# Side-chain changes in a minibinder against a cytochrome c biogenesis protein

The target was a cytochrome c biogenesis protein from Bacillaceae.

Target sequence: MKFEYVKFEVLLPEDYIVPLRNEWNKYGYITVGDYDHVVSYSETKGYWRPLEASNPFEGKTGNIANGSKCKMEFKTPFENIEEVKTIIKSIHPYEEPIINVVPLLS

Starting binder sequence: DTAPFDELEDLLLNGPPDARVLARFRDILSENLSKEYRREIFKVVRKYVKAVFSGGDPDSPEVRRYRARLLAQLRAVRARLEQ

Predicted structure:
Amino acid sequence: MKFEYVKFEVLLPEDYIVPLRNEWNKYGYITVGDYDHVVSYSETKGYWRPLEASNPFEGKTGNIANGSKCKMEFKTPFENIEEVKTIIKSIHPYEEPIINVVPLLS
Amino acid sequence: DTAPFDELEDLLLNGPPDARVLARFRDILSENLSKEYRREIFKVVRKYVKAVFSGGDPDSPEVRRYRARLLAQLRAVRARLEQ
């Protein structure tokens, strides 16, 4: 089965939302119909523990951390996946950001 | 091995400060440097990225300052590894 669209979900600190939105929009990856800059985000709370091999932006290795993050999400054509990921990698403060790519039926 | 440092410095000095160049820069760091050296360099990388993508001037004094700090860090790490 071939999918035309995917949904991206990216967890990140709030300060990085606007830079990421702007860079994606520069290349037309977040245009829906007659609107551009089309992205949603929500505040989330979570836990994490940086393991010894990590290079954490937040928290300390060995300690369970708790805090607020944001989740950005938007729809984009399937062919944009790799370029969207490249932009996330360039801007996101984590070495290994959490990025979910979910295929869409519609 | 000093070949990764040649590419890292080239990307900072001669590449445009855009998403593709910065993504490549971060890949080279992750693939070639130990966690200890990466941690300190990434602290400055994050500030450089924020400066590059938060304003409209890719050649602002702030961008230039963090680029210079990154170059100095890379050269210091390179020198230590050649010991």

All structures and outcomes described here were computed, not measured.

## 1. Positions 38 and 53

In the binder's third helix, arginine 38 was changed to asparagine and phenylalanine 53 to methionine. Arg38 had formed a salt bridge with target Glu95, while Phe53 lay against target Glu23 and Ile91. Carrying these changes, the binder was predicted to interact more weakly than the starting design, which was retained. No reliable pose emerged, so either change could have been responsible.

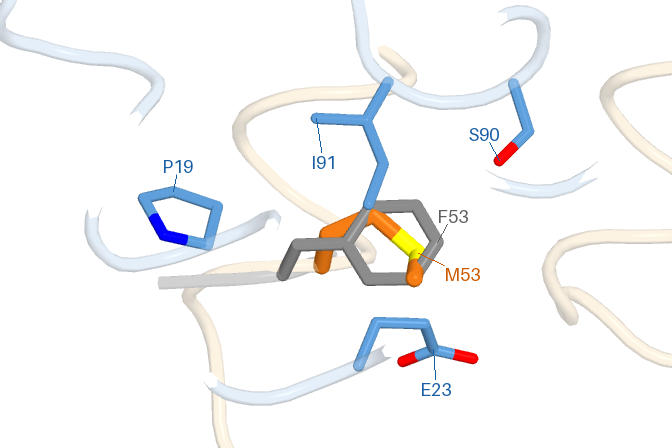
Phenylalanine 53 to methionine near target Glu23 and Ile91, with the old side chain gray, the new one orange and target residues blue. Here and below, any dashes link polar atoms that lie close in one sampled model; only those that persist from model to model count as bonds in the text.

## 2. Positions 18 and 50

Aspartate 18, a loop residue without steady target contact, became threonine, and third-helix lysine 50, salt-bridged to target Asp15, became phenylalanine. Following these changes, the target was expected to be bound better, and both were carried forward. Thr18 stayed free, while Phe50 rested against target Asp15 and Tyr16, suggesting that aromatic packing outweighed an ion pair here.

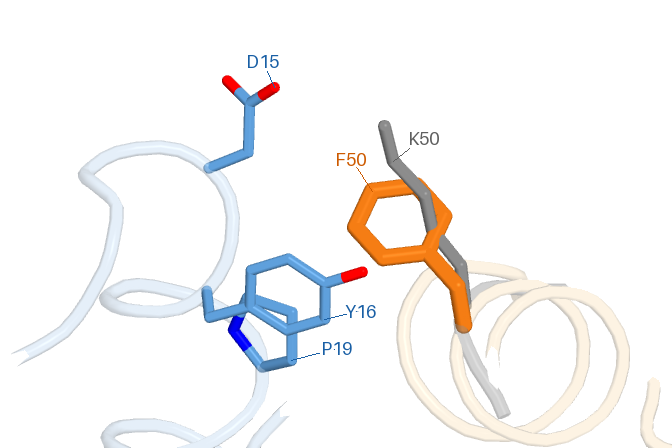
Lysine 50 to phenylalanine, beside target Asp15, Tyr16 and Pro19.

## 3. Positions 23 and 46

Second-helix alanine 23, lying against target Lys89 and Ser90, was changed to isoleucine, and third-helix arginine 46 to glycine. Arg46 had contacted target Phe57 and Pro93, hydrogen-bonding to the latter's backbone. In this mutant, the modelled interaction was greatly weakened. It could not be placed reliably; isoleucine may have crowded the interface, and glycine removed a side chain and perhaps loosened the helix.

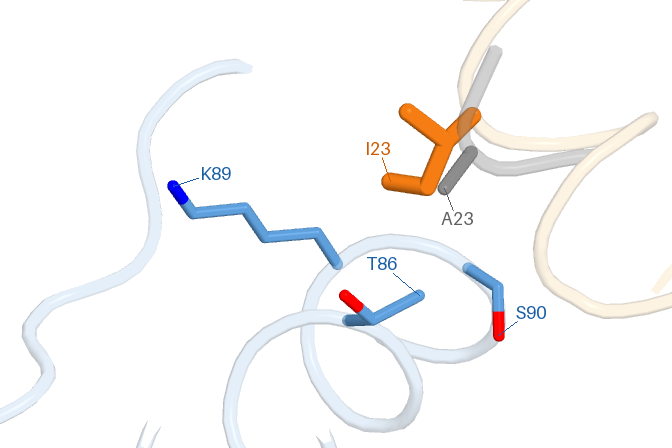
Alanine 23 to isoleucine, beside target Thr86, Lys89 and Ser90.

## 4. Positions 23, 35 and 53

This mutant changed alanine 23 to tyrosine, third-helix lysine 35 to histidine and phenylalanine 53 to aspartate. On the target, the alanine had touched Lys89 and Ser90, the lysine Glu52 and Ala53, and the phenylalanine Glu23 and Ile91. The prediction flagged a large affinity loss, without a dependable pose. Bulk at 23 and a carboxylate facing target Glu23 were plausible causes.

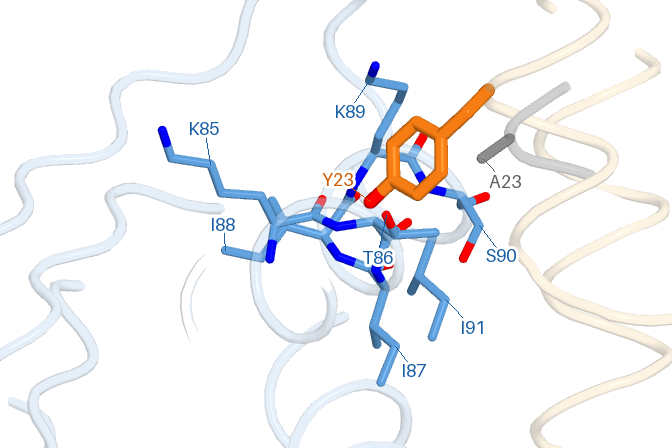
Alanine 23 to tyrosine, laid onto the earlier design's pose near target Thr86, Lys89 and Ser90.

## 5. Positions 38 and 53

Arginine 38, paired with target Glu95, became lysine, and phenylalanine 53, against target Glu23 and Ile91, became isoleucine. As a result, much predicted affinity was lost, and the pose was uncertain. Preserving charge and hydrophobicity was apparently insufficient, which implied that shape mattered at one or both sites.

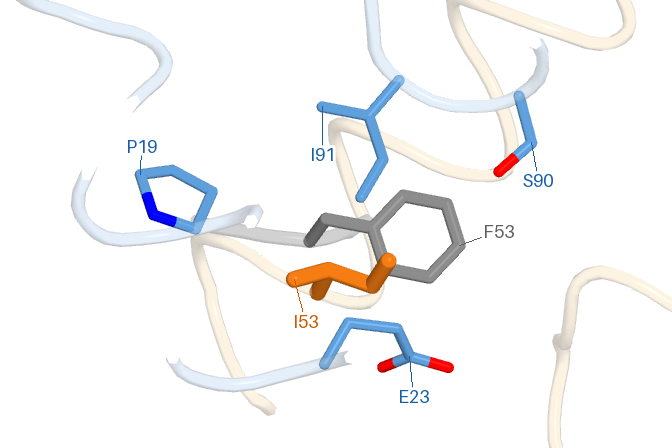
Phenylalanine 53 to isoleucine, beside target Glu23 and Ile91.

## 6. Positions 20, 27 and 46

Arginine 20 was changed to serine, aspartate 27 to glutamine and arginine 46 to isoleucine. The first two, in the second helix, had formed salt bridges with target Glu83 and Lys89 respectively; Arg46 had met target Phe57 and Pro93. Carrying these changes, the binder roughly matched the best design so far in predicted binding and did not replace it. The bridges and Arg46's hydrogen bond disappeared, but Ile46 kept the packing, which may have been the more valuable contact.

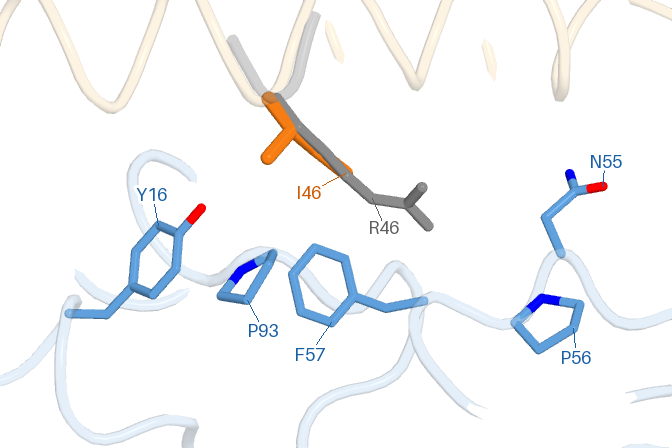
Arginine 46 to isoleucine, beside target Phe57 and Pro93.

## 7. Positions 38 and 46

Arginine 38, the partner of target Glu95, became glutamine, and arginine 46, against target Phe57 and Pro93, became leucine. Following these changes, far poorer binding was predicted, with no trustworthy pose. Since a similar aliphatic residue had been tolerated at 46, suspicion fell on the missing salt bridge.

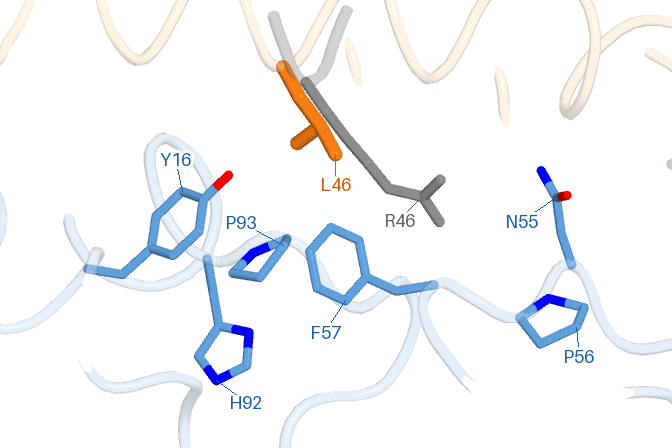
Arginine 46 to leucine, beside target Phe57, His92 and Pro93.

## 8. Positions 39 and 46

Third-helix arginine 39 was changed to aspartate and arginine 46 to lysine. The former had bonded to the backbone of target Ser54 and touched Asn55; the latter had engaged target Phe57 and Pro93. In this mutant, the computed interaction was weakened. No clear pose was available to explain why.

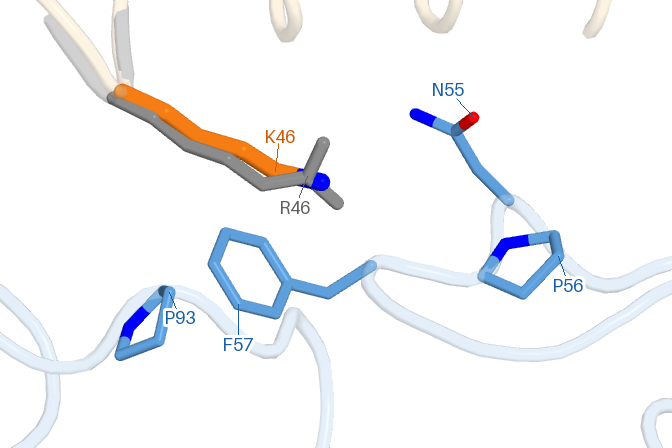
Arginine 46 to lysine, beside target Asn55, Phe57 and Pro93.

## 9. Positions 19 and 38

Second-helix alanine 19, touching target Ile87, became methionine, and arginine 38, paired with target Glu95, became glutamate. Modelling flagged a severe affinity loss and left the pose unresolved. Charge reversal probably turned attraction into repulsion, although methionine's bulk could have contributed.

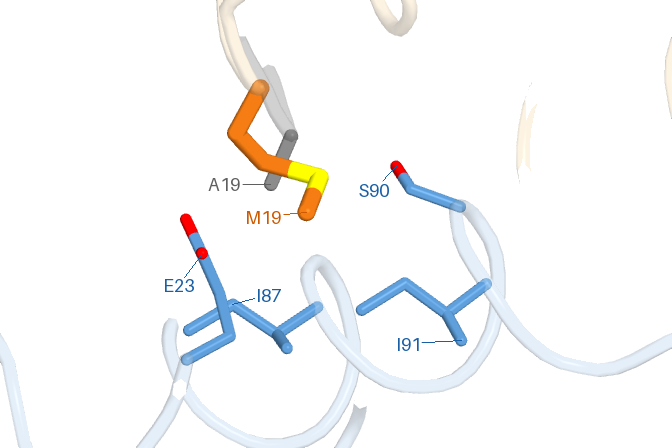
Alanine 19 to methionine, beside target Glu23 and Ile87.

## 10. Positions 23 and 38

Alanine 23, against target Lys89 and Ser90, was changed to serine, and arginine 38, bridged to target Glu95, to methionine. As a result, predicted affinity was lost. Ser23 only grazed target Thr86, Lys89 and Ser90, and Met38 brushed target Asn55 and Glu95. Methionine's inability to form an ion pair was a likely factor.

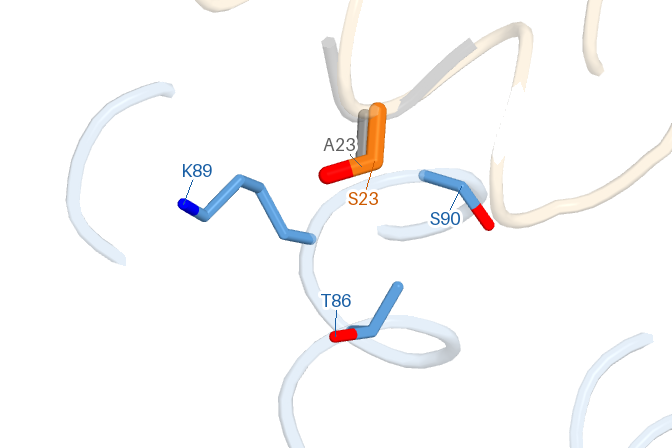
Alanine 23 to serine, beside target Thr86, Lys89 and Ser90.

## 11. Positions 39 and 49

In the third helix, arginine 39, which contacted target Ser54 and Asn55, became serine, and valine 49, against target Ile91, became asparagine. Carrying both, the binder formed a stronger predicted interaction and became the best design so far. Ser39 scarcely reached the target, but Asn49 hydrogen-bonded to the backbone of target Ser90, and binder Lys35 took over the bond to Ser54. These backbone bonds may have repaid the lost contacts.

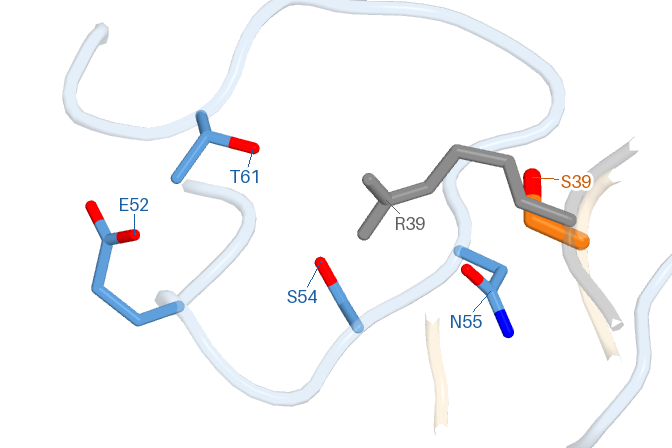
Arginine 39 to serine, beside target Ser54 and Asn55.

## 12. Positions 35 and 53

Lysine 35, bonded to the target backbone at Glu52 and Ser54, was changed to valine, and phenylalanine 53, against target Glu23, Ser90 and Ile91, to tyrosine. Following these changes, the target was expected to be bound about as well, and neither was kept. Val35 touched target Asn55, while Tyr53 preserved the ring's packing and hydrogen-bonded to target Ser90, possibly offsetting the loss of lysine's bonds.

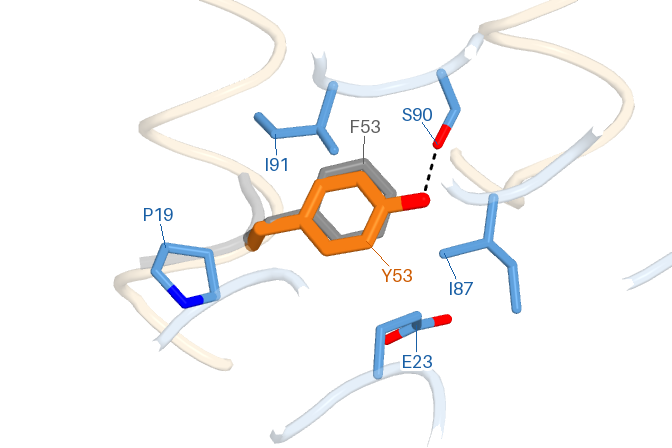
Phenylalanine 53 to tyrosine, beside target Glu23, Ser90 and Ile91.

## 13. Positions 19 and 30

In the second helix, alanine 19, touching target Ile87, became proline, and serine 30, without a steady target partner, became leucine. In this mutant, the predicted interaction was greatly strengthened, and both changes were adopted. Pro19 met target Glu23 and Ile87, and Leu30 lay against target Glu95. Binder Arg26 exchanged backbone bonds at target Lys89 and His92 for bonding at Glu95. Broader packing probably helped, and proline is often accommodated at a helix's start.

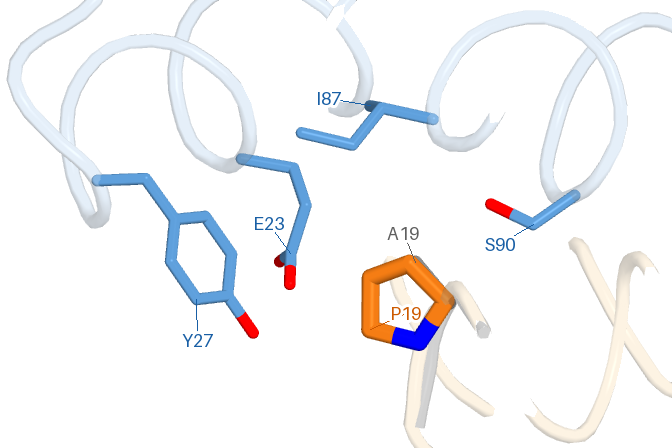
Alanine 19 to proline, beside target Glu23, Tyr27 and Ile87.

## 14. Positions 11 and 46

First-helix leucine 11, lacking steady target contact, was changed to arginine, and arginine 46 to lysine. Arg46 had rested on target Phe57 and Pro93 and bonded to the backbone at Asn55 and Pro93. The prediction flagged a large affinity loss. Lys46 only skimmed target His92 and Pro93, suggesting that charge could not replace packing. Arg11 found no target partner but might have disturbed the binder's fold.

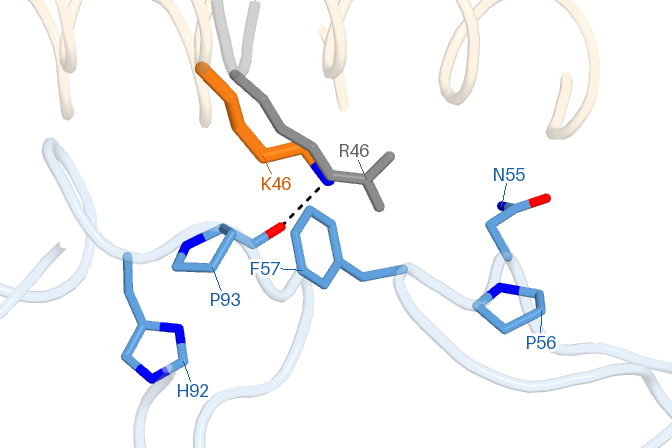
Arginine 46 to lysine, beside target Phe57, His92 and Pro93.

## 15. Positions 39, 42 and 50

Along the third helix, serine 39 was changed to glutamine, phenylalanine 42 to histidine and phenylalanine 50 to methionine. On the target, the serine had grazed Asn55, the first ring had covered Tyr94 and Glu95, and the second Asp15 and Tyr16. As a result of the changes, computed affinity fell sharply. Gln39 met target Asn55 and Met50 met target Tyr16 and Pro19, but His42 made only glancing contacts. Reduced aromatic packing was a plausible cause.

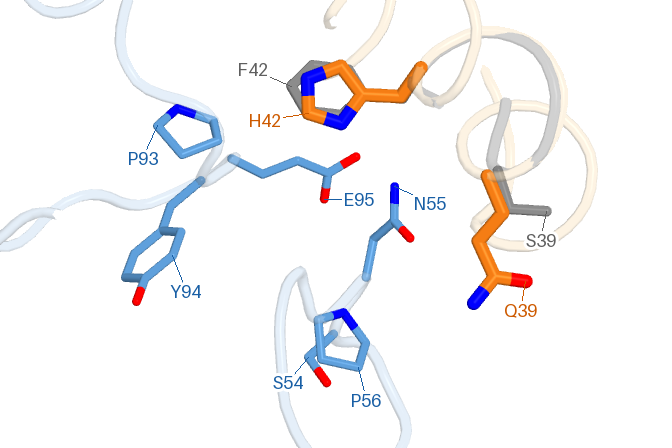
Phenylalanine 42 to histidine and serine 39 to glutamine, beside target Asn55, Tyr94 and Glu95.

## 16. Positions 46 and 49

Arginine 46, bonded to the target backbone at Asn55 and Pro93, became lysine, and asparagine 49, bonded to it at Ser90, became glycine. Carrying these changes, the binder formed a far weaker modelled interaction. Lys46 merely brushed target Ser90 and Gly49 held no lasting contact, consistent with the loss of both anchors.

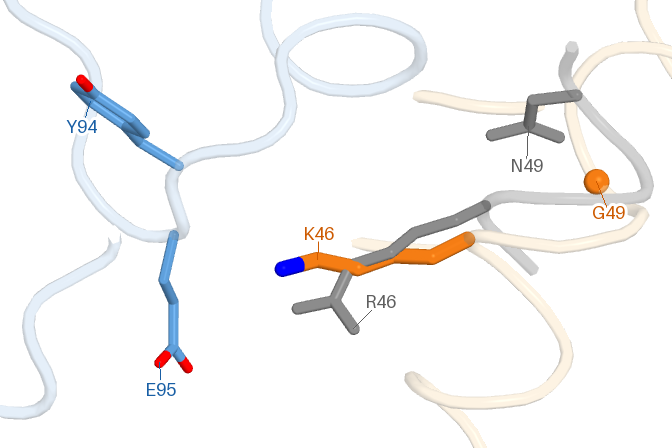
Arginine 46 to lysine and asparagine 49 to glycine, with target Tyr94 and Glu95 and the old binder laid onto the new pose.

## 17. Positions 20, 40 and 45

Arginine 20, paired with target Glu83, was changed to proline, glutamate 40 to arginine and valine 45 to tryptophan. The latter two, in the third helix, had lacked steady target contacts. Following these changes, better binding was predicted, and all were kept. Pro20 grazed target Thr86, Arg40 stayed free, and Trp45 reached target Ser90, while binder Lys35 gained contacts with target Ala53 and Asn55. The large indole may have filled space that valine could not.

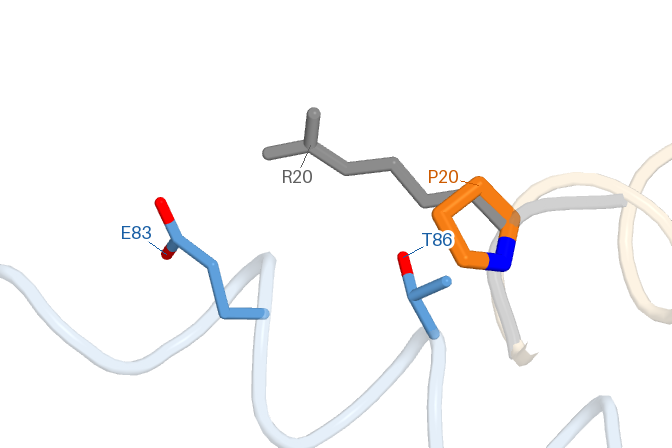
Arginine 20 to proline, beside target Glu83 and Thr86.

## 18. Positions 27, 30 and 50

Aspartate 27, bridged to target Lys89, became leucine; leucine 30, against target Glu95, became phenylalanine; and phenylalanine 50, against target Asp15 and Tyr16, became leucine. In this mutant, the predicted interaction was greatly weakened. Leu27 lost contact, Phe30 still met Glu95, and Leu50 retained only Tyr16. Mutant 6 had tolerated losing the same bridge, so the changes at 30 and 50 seemed likelier causes.

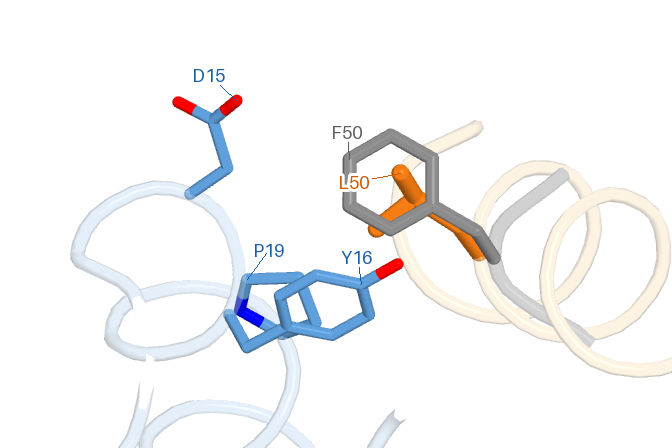
Phenylalanine 50 to leucine, beside target Asp15, Tyr16 and Pro19.

## The final design and the target's preferences

The best design overall was mutant 17, which also inherited the changes of mutants 2, 11 and 13. It was predicted to bind far better than the start.

Final binder sequence: DTAPFDELEDLLLNGPPTPPVLARFRDILLENLSKEYRSRIFKVWRKYNFAVFSGGDPDSPEVRRYRARLLAQLRAVRARLEQ

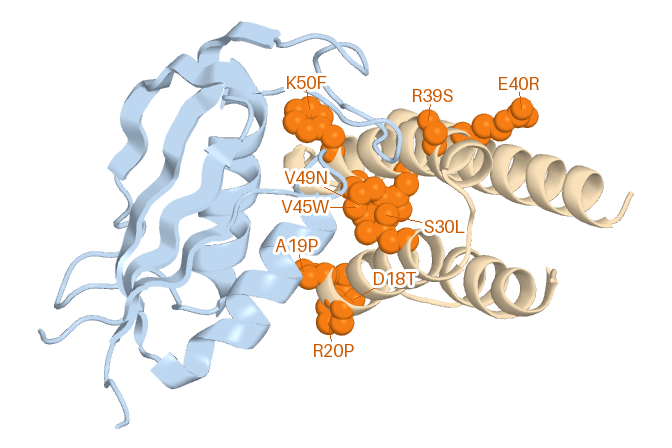
The final complex, with the target pale blue, the binder pale orange and side chains differing from the start as orange spheres.

The predictions favored an interface carried by the binder's second and third helices, although changes always came in groups and individual roles remained inferences. In the third helix they favored aromatic rings: Phe42 against target Pro93 to Glu95, Trp45 against target Ser90, Phe50 against target Asp15 and Tyr16, and phenylalanine or tyrosine at 53 against target Glu23 and Ile91. They also favored Arg38 paired with target Glu95 and Asn49 bonded to the backbone of target Ser90. Position 46 appeared to need packing against target Phe57 and Pro93, which arginine or isoleucine supplied.

In the second helix, the preferred residues were nonpolar: Pro19 at target Ile87, a small Ala23 at target Lys89, and Leu30 at target Glu95, whose backbone also accepted a hydrogen bond from binder Arg26. The changes to avoid, each seen only in mutants with weaker predicted binding, were replacing Arg38 or Ala23, placing lysine at 46, and giving up the benzene ring at 42, 50 or 53.